The starting design is a 93-residue minibinder that lays a sheet of strands against a ribosomal protein eL8/eL30/eS12/Gadd45 domain-containing protein from Bacillota.

Target sequence: MNRNWLNFLGLALSAGAVLTGEQLVVQAVQNKKVYLVIVAEDTGENTYKKVTDKCKFYNIPCIQKAQSDELGHALGKDFRKVVGITDPNFAKALVKKMDA

Starting binder: DIVTIKFKNKKGEEVEIIVEPIEEEIDEENNFYTAKFDIIAKKEGQEPETIDYETRQPIEYEKEVALLVEIGDEYYLFKIDKDGNAKLIYQEQ

A model of the two together, with the target as the first chain:
């Protein structure tokens, strides 16, 4: 069920642990300042490849999950396609809840 | 300064968290605040857990530090301000 981890993503935002937007997240990946990247399932092929290639190069976990409107709603926005988690504790918790 | 937080969770169990600040660092280049804590967490009926805790936040949140702590397979979110006042913001179940 995607809803448990999406609610927790909203909690991470309230704690200041979330970056959104392809450019900002890719920059944070390059500086190794994110612990997890989430890419929406409806992200375009070019953006998906760019983000996942950067994550692989810098050894940052990257998970494709949820539609962009689901990510947006969790973050108080309409749509979000690329999300970065900047706190290691929230990143670990989100991965655990995604696998549960 | 050491911060102690004691409360009953939603299941009625006593929970105590002792938080000792160890160090902090401001990364102005990347606009992040990093802090390290020694945390001792105890839930009623369980042995205390010692946690070497590190958090990173955007600098604009440096007035309060958010700590997401797992105790007995349940997550708790605390916020601690610069005066050492602590609040429980979220608990699972």

Every complex described here is a computed model, and every binding outcome is a prediction rather than a measurement.

The binder's Leu68, Tyr75, Leu77 and Tyr90 cover a hydrophobic patch formed by the target's helical residues Phe8, Leu11, Phe90 and Ala93. Binder strand 4 hydrogen-bonds to target Tyr35, Asp87 and Asn89. The binder's Asp27, Glu70 and Glu92 form salt bridges with target Lys33, Lys96 and Lys97, respectively.

## Variant 1: position 30

Threonine goes in place of Asn30, a binder loop residue that hydrogen-bonds to target Asn31 and rests against Lys33. Computed binding is essentially unchanged, so the starting design remains the incumbent. Threonine keeps the Lys33 contact without the hydrogen bond, which suggests that the bond is dispensable.

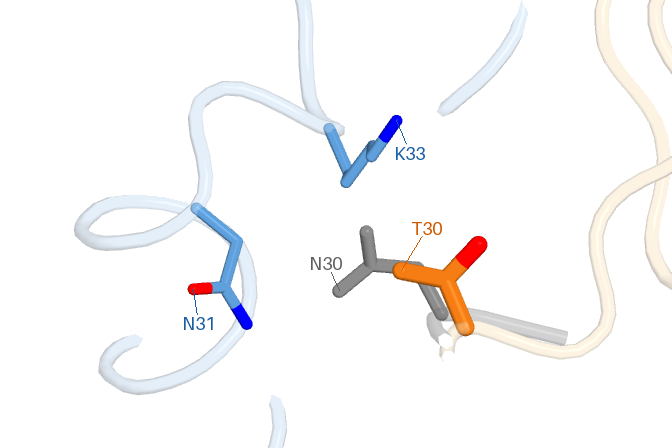
Threonine in place of Asn30 beside target Asn31 and Lys33, with the old side chain gray, the new one orange and target residues blue. Here and below, any dashes link polar atoms that lie close in one sampled model; only those that persist from model to model count as bonds in the text.

## Variant 2: positions 32 and 68

The binder takes tyrosine in place of both Phe32, which touches target Lys33 and Thr86, and Leu68, which touches target Phe8, Asn89 and Phe90. This variant is predicted to bind far more weakly. No reliable bound arrangement emerges, so its contacts cannot be read. Added bulk or poorly accommodated hydroxyls could be responsible, at either position.

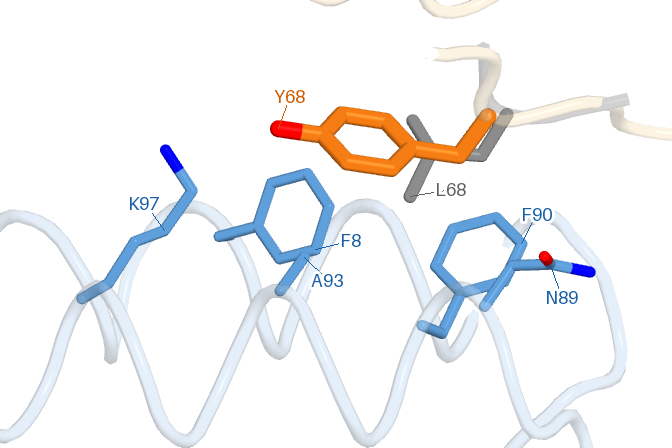
Tyrosine in place of Leu68, with target Phe8, Asn89, Phe90, Ala93 and Lys97.

## Variant 3: positions 68 and 90

Alanine in place of Leu68 comes with leucine in place of Tyr90. Both original residues contact target Phe8, and Tyr90 also meets target Leu11. The pair scores far below the incumbent. The model cannot settle on a placement for the binder, though shrinking both side chains plausibly leaves the hydrophobic patch poorly covered.

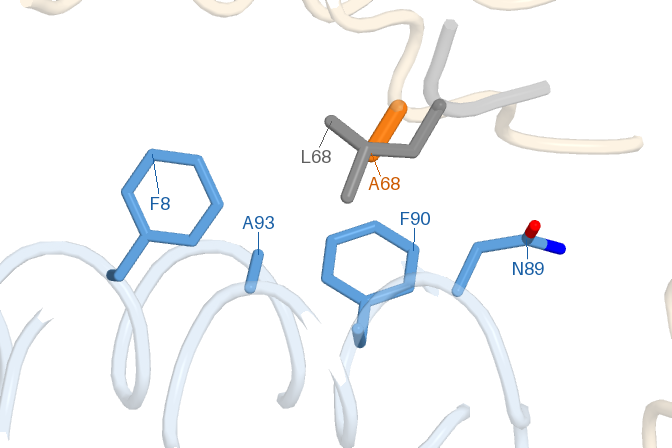
Alanine in place of Leu68, with target Phe8, Asn89, Phe90 and Ala93.

## Variant 4: position 56

On binder strand 4, glutamine goes in place of Arg56, which leans on and hydrogen-bonds to target Tyr35 and lies near target Lys33. The variant is predicted to bind more tightly and becomes the incumbent. Gln56 trades the Tyr35 contacts for hydrogen bonds to the target backbone at Lys33 and Thr86. The likely benefit is twofold: a neutral amide suits those backbone groups, and it removes the repulsion between arginine and lysine.

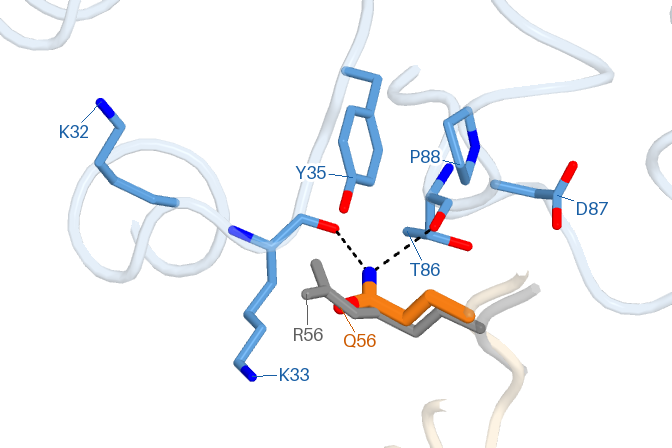
Glutamine in place of Arg56, with target residues including Lys33, Tyr35 and Thr86.

## Variant 5: position 79

This variant has glutamine in place of Lys79, a strand 6 residue that only grazes target Ser14. It scores level with the incumbent and is not kept. Gln79 finds no consistent partner, so the charge here seems to matter little.

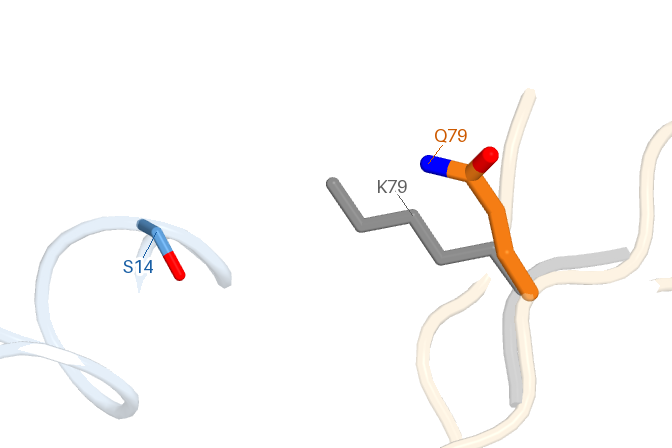
Glutamine in place of Lys79, near target Ser14.

## Variant 6: position 77

Also on strand 6, isoleucine goes in place of Leu77, which sits against target Leu11 and Phe90. Computed binding goes down sharply. Ile77 reaches the same partners, while binder Tyr75 loses touch with target Phe8. These contacts hardly explain so large a drop; branching closer to the backbone may spoil a close fit.

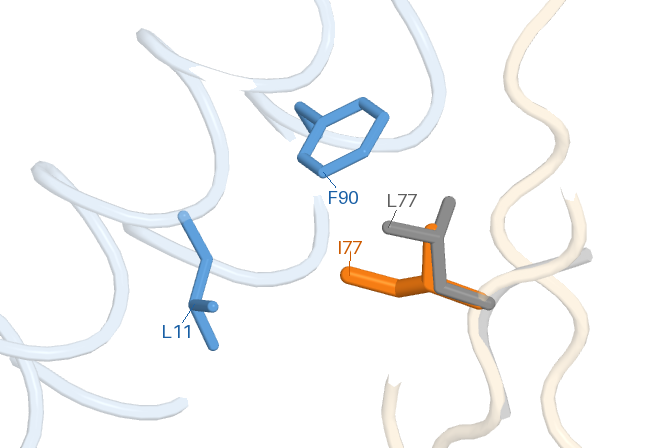
Isoleucine in place of Leu77, with target Leu11 and Phe90.

## Variant 7: positions 66 and 90

Proline in place of Ala66 is paired with tryptophan in place of Tyr90. In the incumbent, the alanine on strand 5 just brushes target Ala15, and the tyrosine on strand 7 lies against target Phe8 and Leu11. The variant outperforms the incumbent in silico, and both substitutions are carried forward with Gln56.

Pro66 settles against Ala15, and Trp90 covers Phe8 and Leu11. Elsewhere, binder Tyr61 gains hydrogen bonds to the target backbone at Ser14 and Gly16, while binder Tyr75 loses its Phe8 contact. Fuller hydrophobic packing and a better-seated loop probably help, but neither substitution can be credited alone.

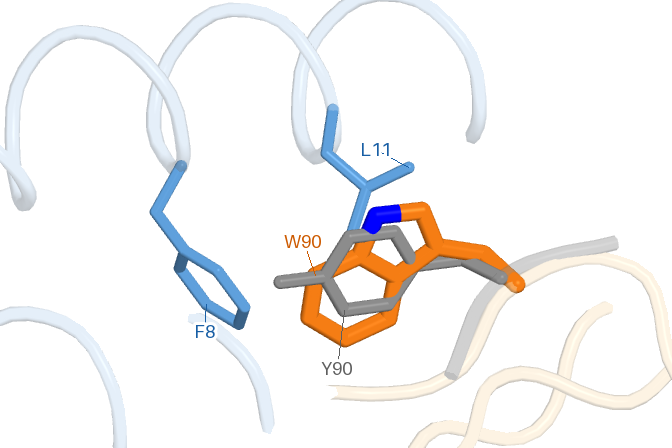
Tryptophan in place of Tyr90, with target Phe8 and Leu11.

## Variant 8: position 29

Lysine in place of Glu29 reverses the charge of a binder loop residue with no lasting target contact. Predicted binding holds steady, and the incumbent stays. The lysine also has no partner, so the reversal is probably too remote to matter.

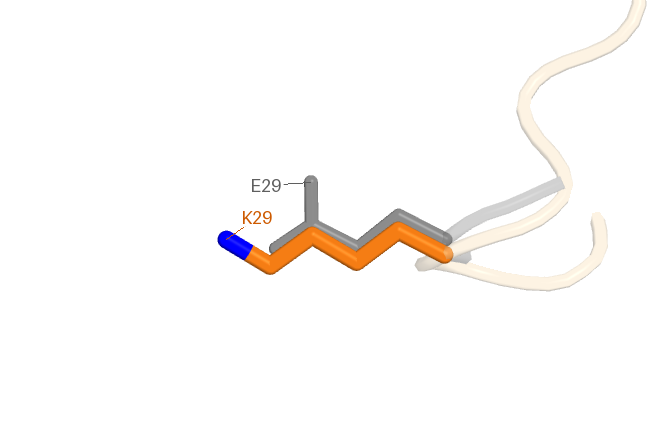
Lysine in place of Glu29, with no target residue close enough to draw.

## Variant 9: positions 58 and 70

Asparagine goes in place of Pro58, which rests on target Gly16, and arginine in place of Glu70, the salt-bridge partner of target Lys96. Together they are predicted to diminish binding. Asn58 makes a backbone-to-backbone hydrogen bond with Gly16, but binder Tyr61 loses its own bond there. Arg70 puts a positive charge beside Lys96. Turning attraction into repulsion is a likely cost, although the two effects are not separated.

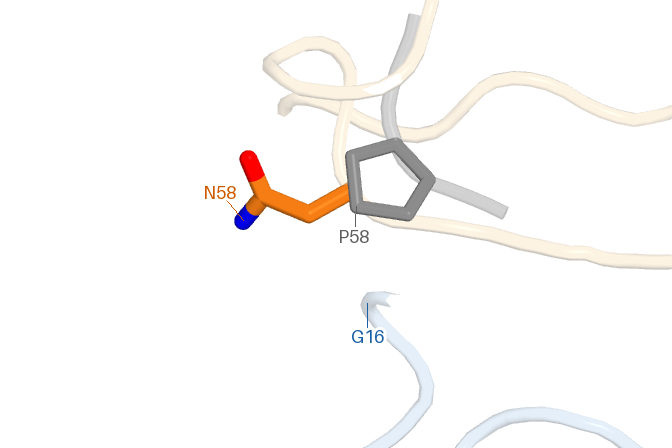
Asparagine in place of Pro58, beside target Gly16.

## Variant 10: position 3

On binder strand 1, threonine stands in place of Val3, which has no regular contact with the target. The variant scores about the same as the incumbent and is set aside. Thr3 is similar in shape and likewise stays out of the interface.

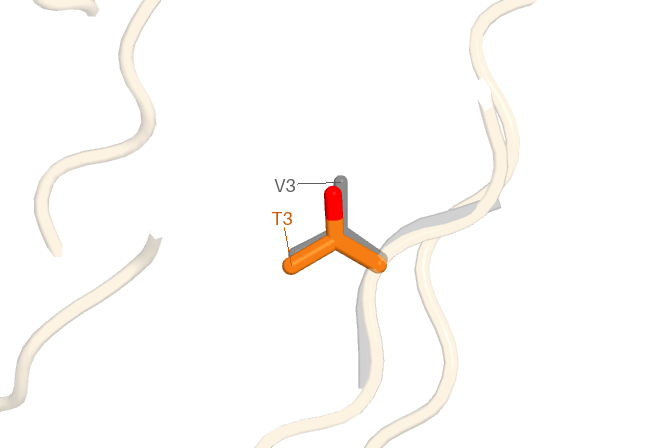
Threonine in place of Val3, with no target residue within drawing range.

## Variant 11: position 55

The substitution is lysine in place of Thr55, a strand 4 residue hydrogen-bonded to target Asp87. Computed binding barely moves, and threonine is retained. Lys55 forms a salt bridge with Asp87, while binder Tyr61 loses its bond to target Gly16. One polar interaction appears to replace another without net gain.

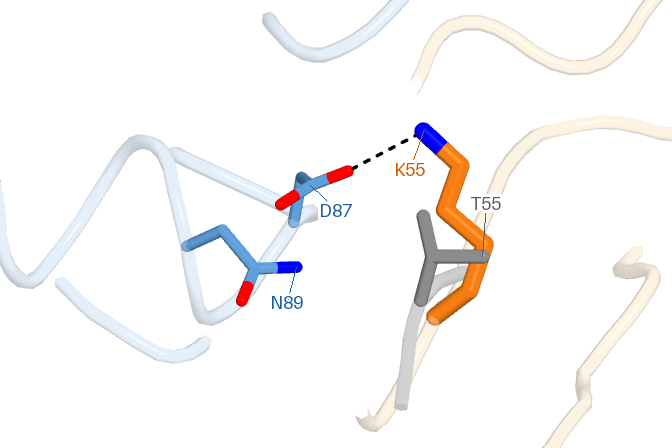
Lysine in place of Thr55, with target Asp87 and Asn89.

## Variant 12: positions 30 and 54

Threonine in place of Asn30 returns, now with valine in place of Glu54. The asparagine touches target Asn31 and Lys33, hydrogen-bonding to the former, and the glutamate's backbone bonds to target Asn89. In silico the variant matches the incumbent without replacing it. Thr30 keeps both neighbors but not the hydrogen bond, and binder Gln56 now leans on Lys33. Val54 preserves the bond to Asn89, presumably because a backbone interaction needs no particular side chain.

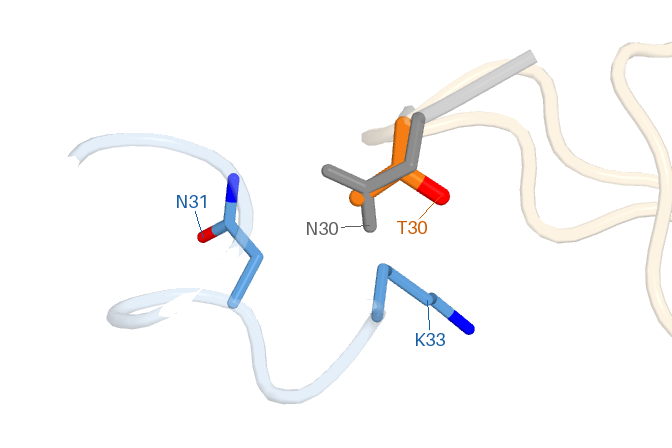
Threonine in place of Asn30, with target Asn31 and Lys33.

## Variant 13: positions 64 and 69

Arginine goes in place of Glu64 in a binder loop, and leucine in place of Val69 on strand 5. Neither original residue steadily contacts the target. The variant underperforms in silico.

Arg64 only skims target Ala15, and Leu69 has no partner. Binder Val65 newly meets target Gly16, Asp87 and Phe90. Meanwhile, binder Asn30 and Gln56 lose their hydrogen bonds to target Asn31 and Lys33, and binder Phe32 leaves target Thr86. This pattern suggests that substitutions outside the interface can shift how the whole binder sits.

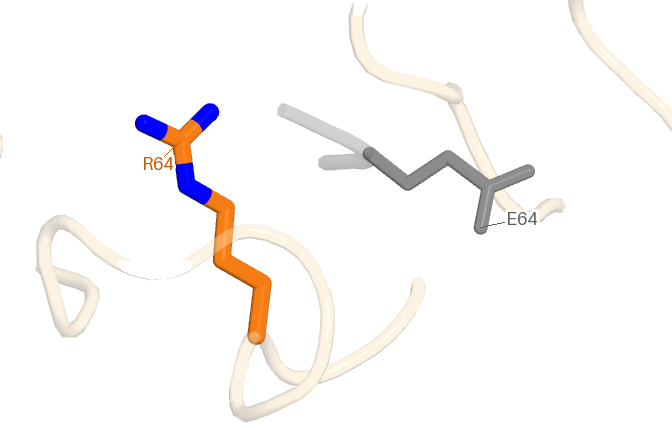
Arginine in place of Glu64, with the old binder laid onto the new pose and no target residue near enough to draw.

## Variant 14: positions 56 and 61

Valine in place of Gln56 accompanies lysine in place of Tyr61. Both original side chains hydrogen-bond to the target backbone, the glutamine at Lys33 and Thr86 and the tyrosine at Ser14 and Gly16. The pair is predicted to diminish binding greatly. Val56 only rests against target Tyr35, and Lys61 holds no stable contact. Binder Phe32 and Pro58 also part from target Thr86 and Gly16, respectively. Losing both sets of backbone bonds probably loosens the hold on these target loops.

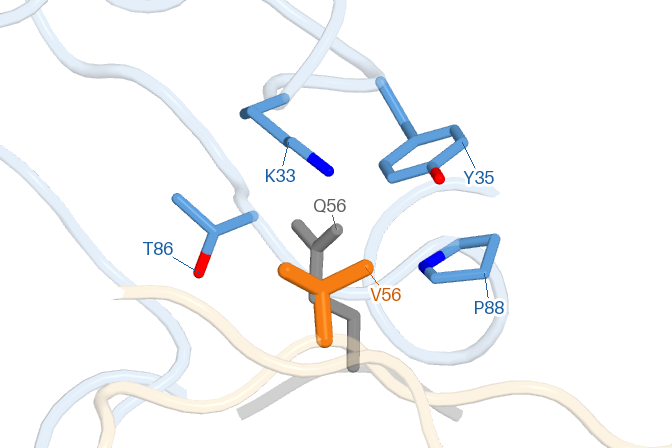
Valine in place of Gln56, with target Lys33, Tyr35, Thr86 and Pro88.

## Variant 15: position 68

On strand 5, methionine goes in place of Leu68, which nestles against target Phe8, Asn89 and Phe90. The variant scores below the incumbent. Met68 keeps the two aromatic partners but misses Asn89. Since both side chains are hydrophobic, the difference likely lies in shape, with branched leucine fitting better than the more flexible methionine.

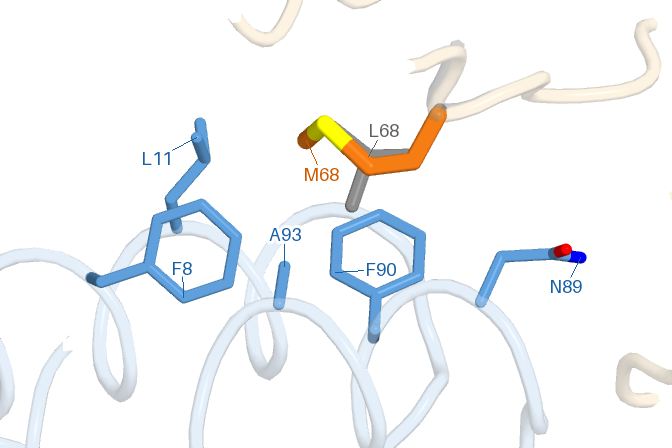
Methionine in place of Leu68, with target Phe8, Leu11, Asn89, Phe90 and Ala93.

## Variant 16: positions 58 and 77

Serine in place of Pro58 is combined with phenylalanine in place of Leu77. The proline contacts target Gly16, and the leucine contacts target Leu11 and Phe90. Computed binding goes down steeply.

Phe77 keeps Phe90 but meets target Ala15 instead of Leu11. Ser58 bonds backbone to backbone with Gly16, and binder Lys79 bonds to the backbone of target Ser14, while binder Tyr61 loses its bonds to both. The larger ring may crowd the patch, though removing the proline could also contribute.

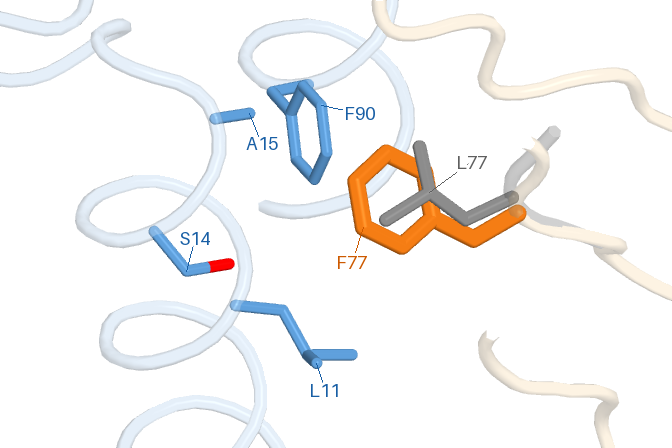
Phenylalanine in place of Leu77, with target Leu11, Ser14, Ala15 and Phe90.

## Variant 17: position 75

Here the binder carries arginine in place of Tyr75, a strand 6 residue lying on target Ala93. It is predicted to bind much more weakly. Arg75 still touches Ala93 but brings its charge close to target Lys96 and Lys97, making repulsion the likely cause.

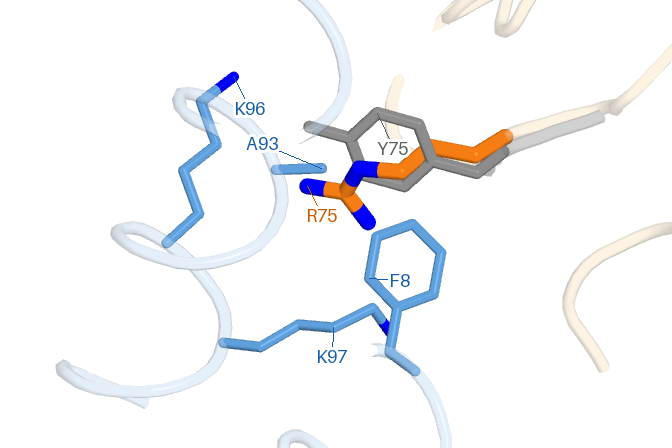
Arginine in place of Tyr75, with target Phe8, Ala93, Lys96 and Lys97.

## Variant 18: position 30

Isoleucine goes in place of Asn30, which hydrogen-bonds to target Asn31 and touches both it and Lys33. The variant underperforms the incumbent in silico. Ile30 retains only the Lys33 contact. Threonine gives up the same hydrogen bond without penalty, so a better inference is that this loop position prefers a small polar side chain to a larger hydrophobic one.

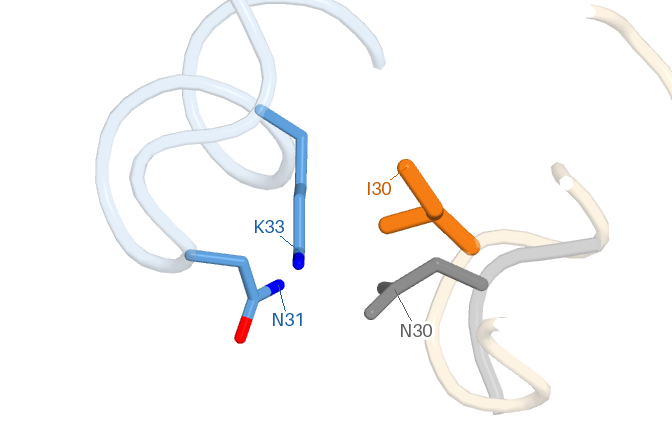
Isoleucine in place of Asn30, with target Asn31 and Lys33.

## Variant 19: positions 68 and 70

Methionine in place of Leu68 is joined by aspartate in place of Glu70. The leucine contacts target Phe8, Asn89 and Phe90, and the glutamate pairs with target Lys96. This combination scores far below the incumbent. Met68 keeps all of leucine's partners this time, but Asp70 loses the salt bridge. Because methionine alone costs less, aspartate probably adds to the loss by being too short to reach Lys96.

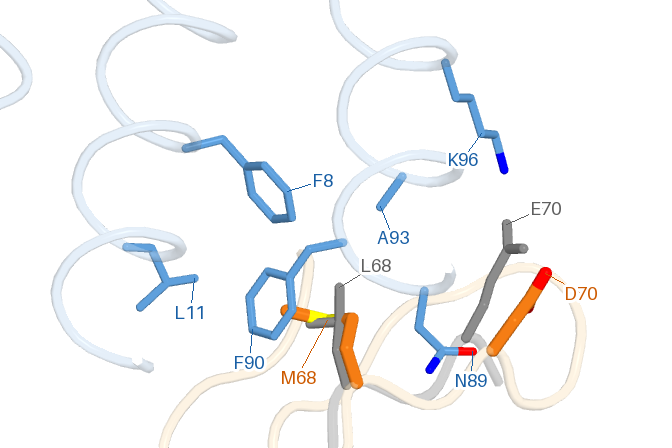
Methionine in place of Leu68 and aspartate in place of Glu70, with target residues including Phe8, Asn89, Phe90 and Lys96.

## The resulting design

The best design overall is variant 7, with glutamine in place of Arg56, proline in place of Ala66 and tryptophan in place of Tyr90. It is predicted to bind far more tightly than the starting design, and its interface is modeled with confidence.

Final binder: DIVTIKFKNKKGEEVEIIVEPIEEEIDEENNFYTAKFDIIAKKEGQEPETIDYETQQPIEYEKEVPLLVEIGDEYYLFKIDKDGNAKLIWQEQ

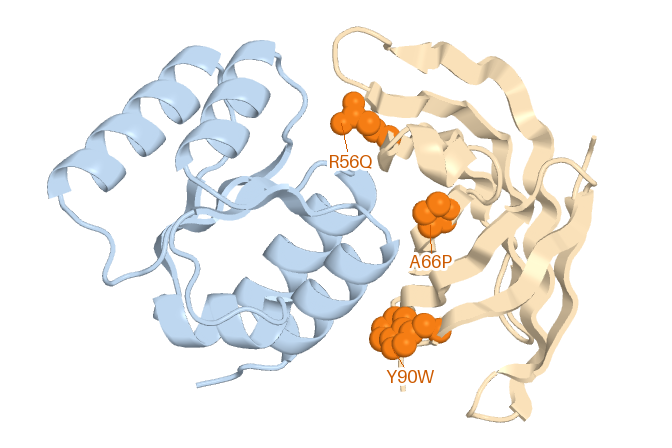
The whole final complex, with the target pale blue, the binder pale orange and the side chains that differ from the start as orange spheres.

The predictions favor a binder that covers target Phe8, Leu11, Ala15 and Phe90 with closely fitted hydrophobic side chains. That means leucine at binder positions 68 and 77, where even methionine and isoleucine, respectively, fall short, along with Pro66 and Trp90 as a pair.

Around that patch, they favor neutral side chains that hydrogen-bond to the target backbone: binder Gln56 to Lys33 and Thr86, and binder Tyr61 to Ser14 and Gly16. Position 70 appears to need an acid as long as glutamate to reach target Lys96. Tyrosine suits position 75, and a small polar residue suits position 30. Binder positions 3, 29, 54, 55 and 79 tolerate the substitutions tried, without gain.

The predictions disfavor positive charge near target Lys33, Lys96 and Lys97, reshaping of the central leucines, and removal of the side chains that grip the target backbone. They also suggest that a new hydrogen bond or salt bridge is no sure improvement, especially when an existing contact is lost along with it.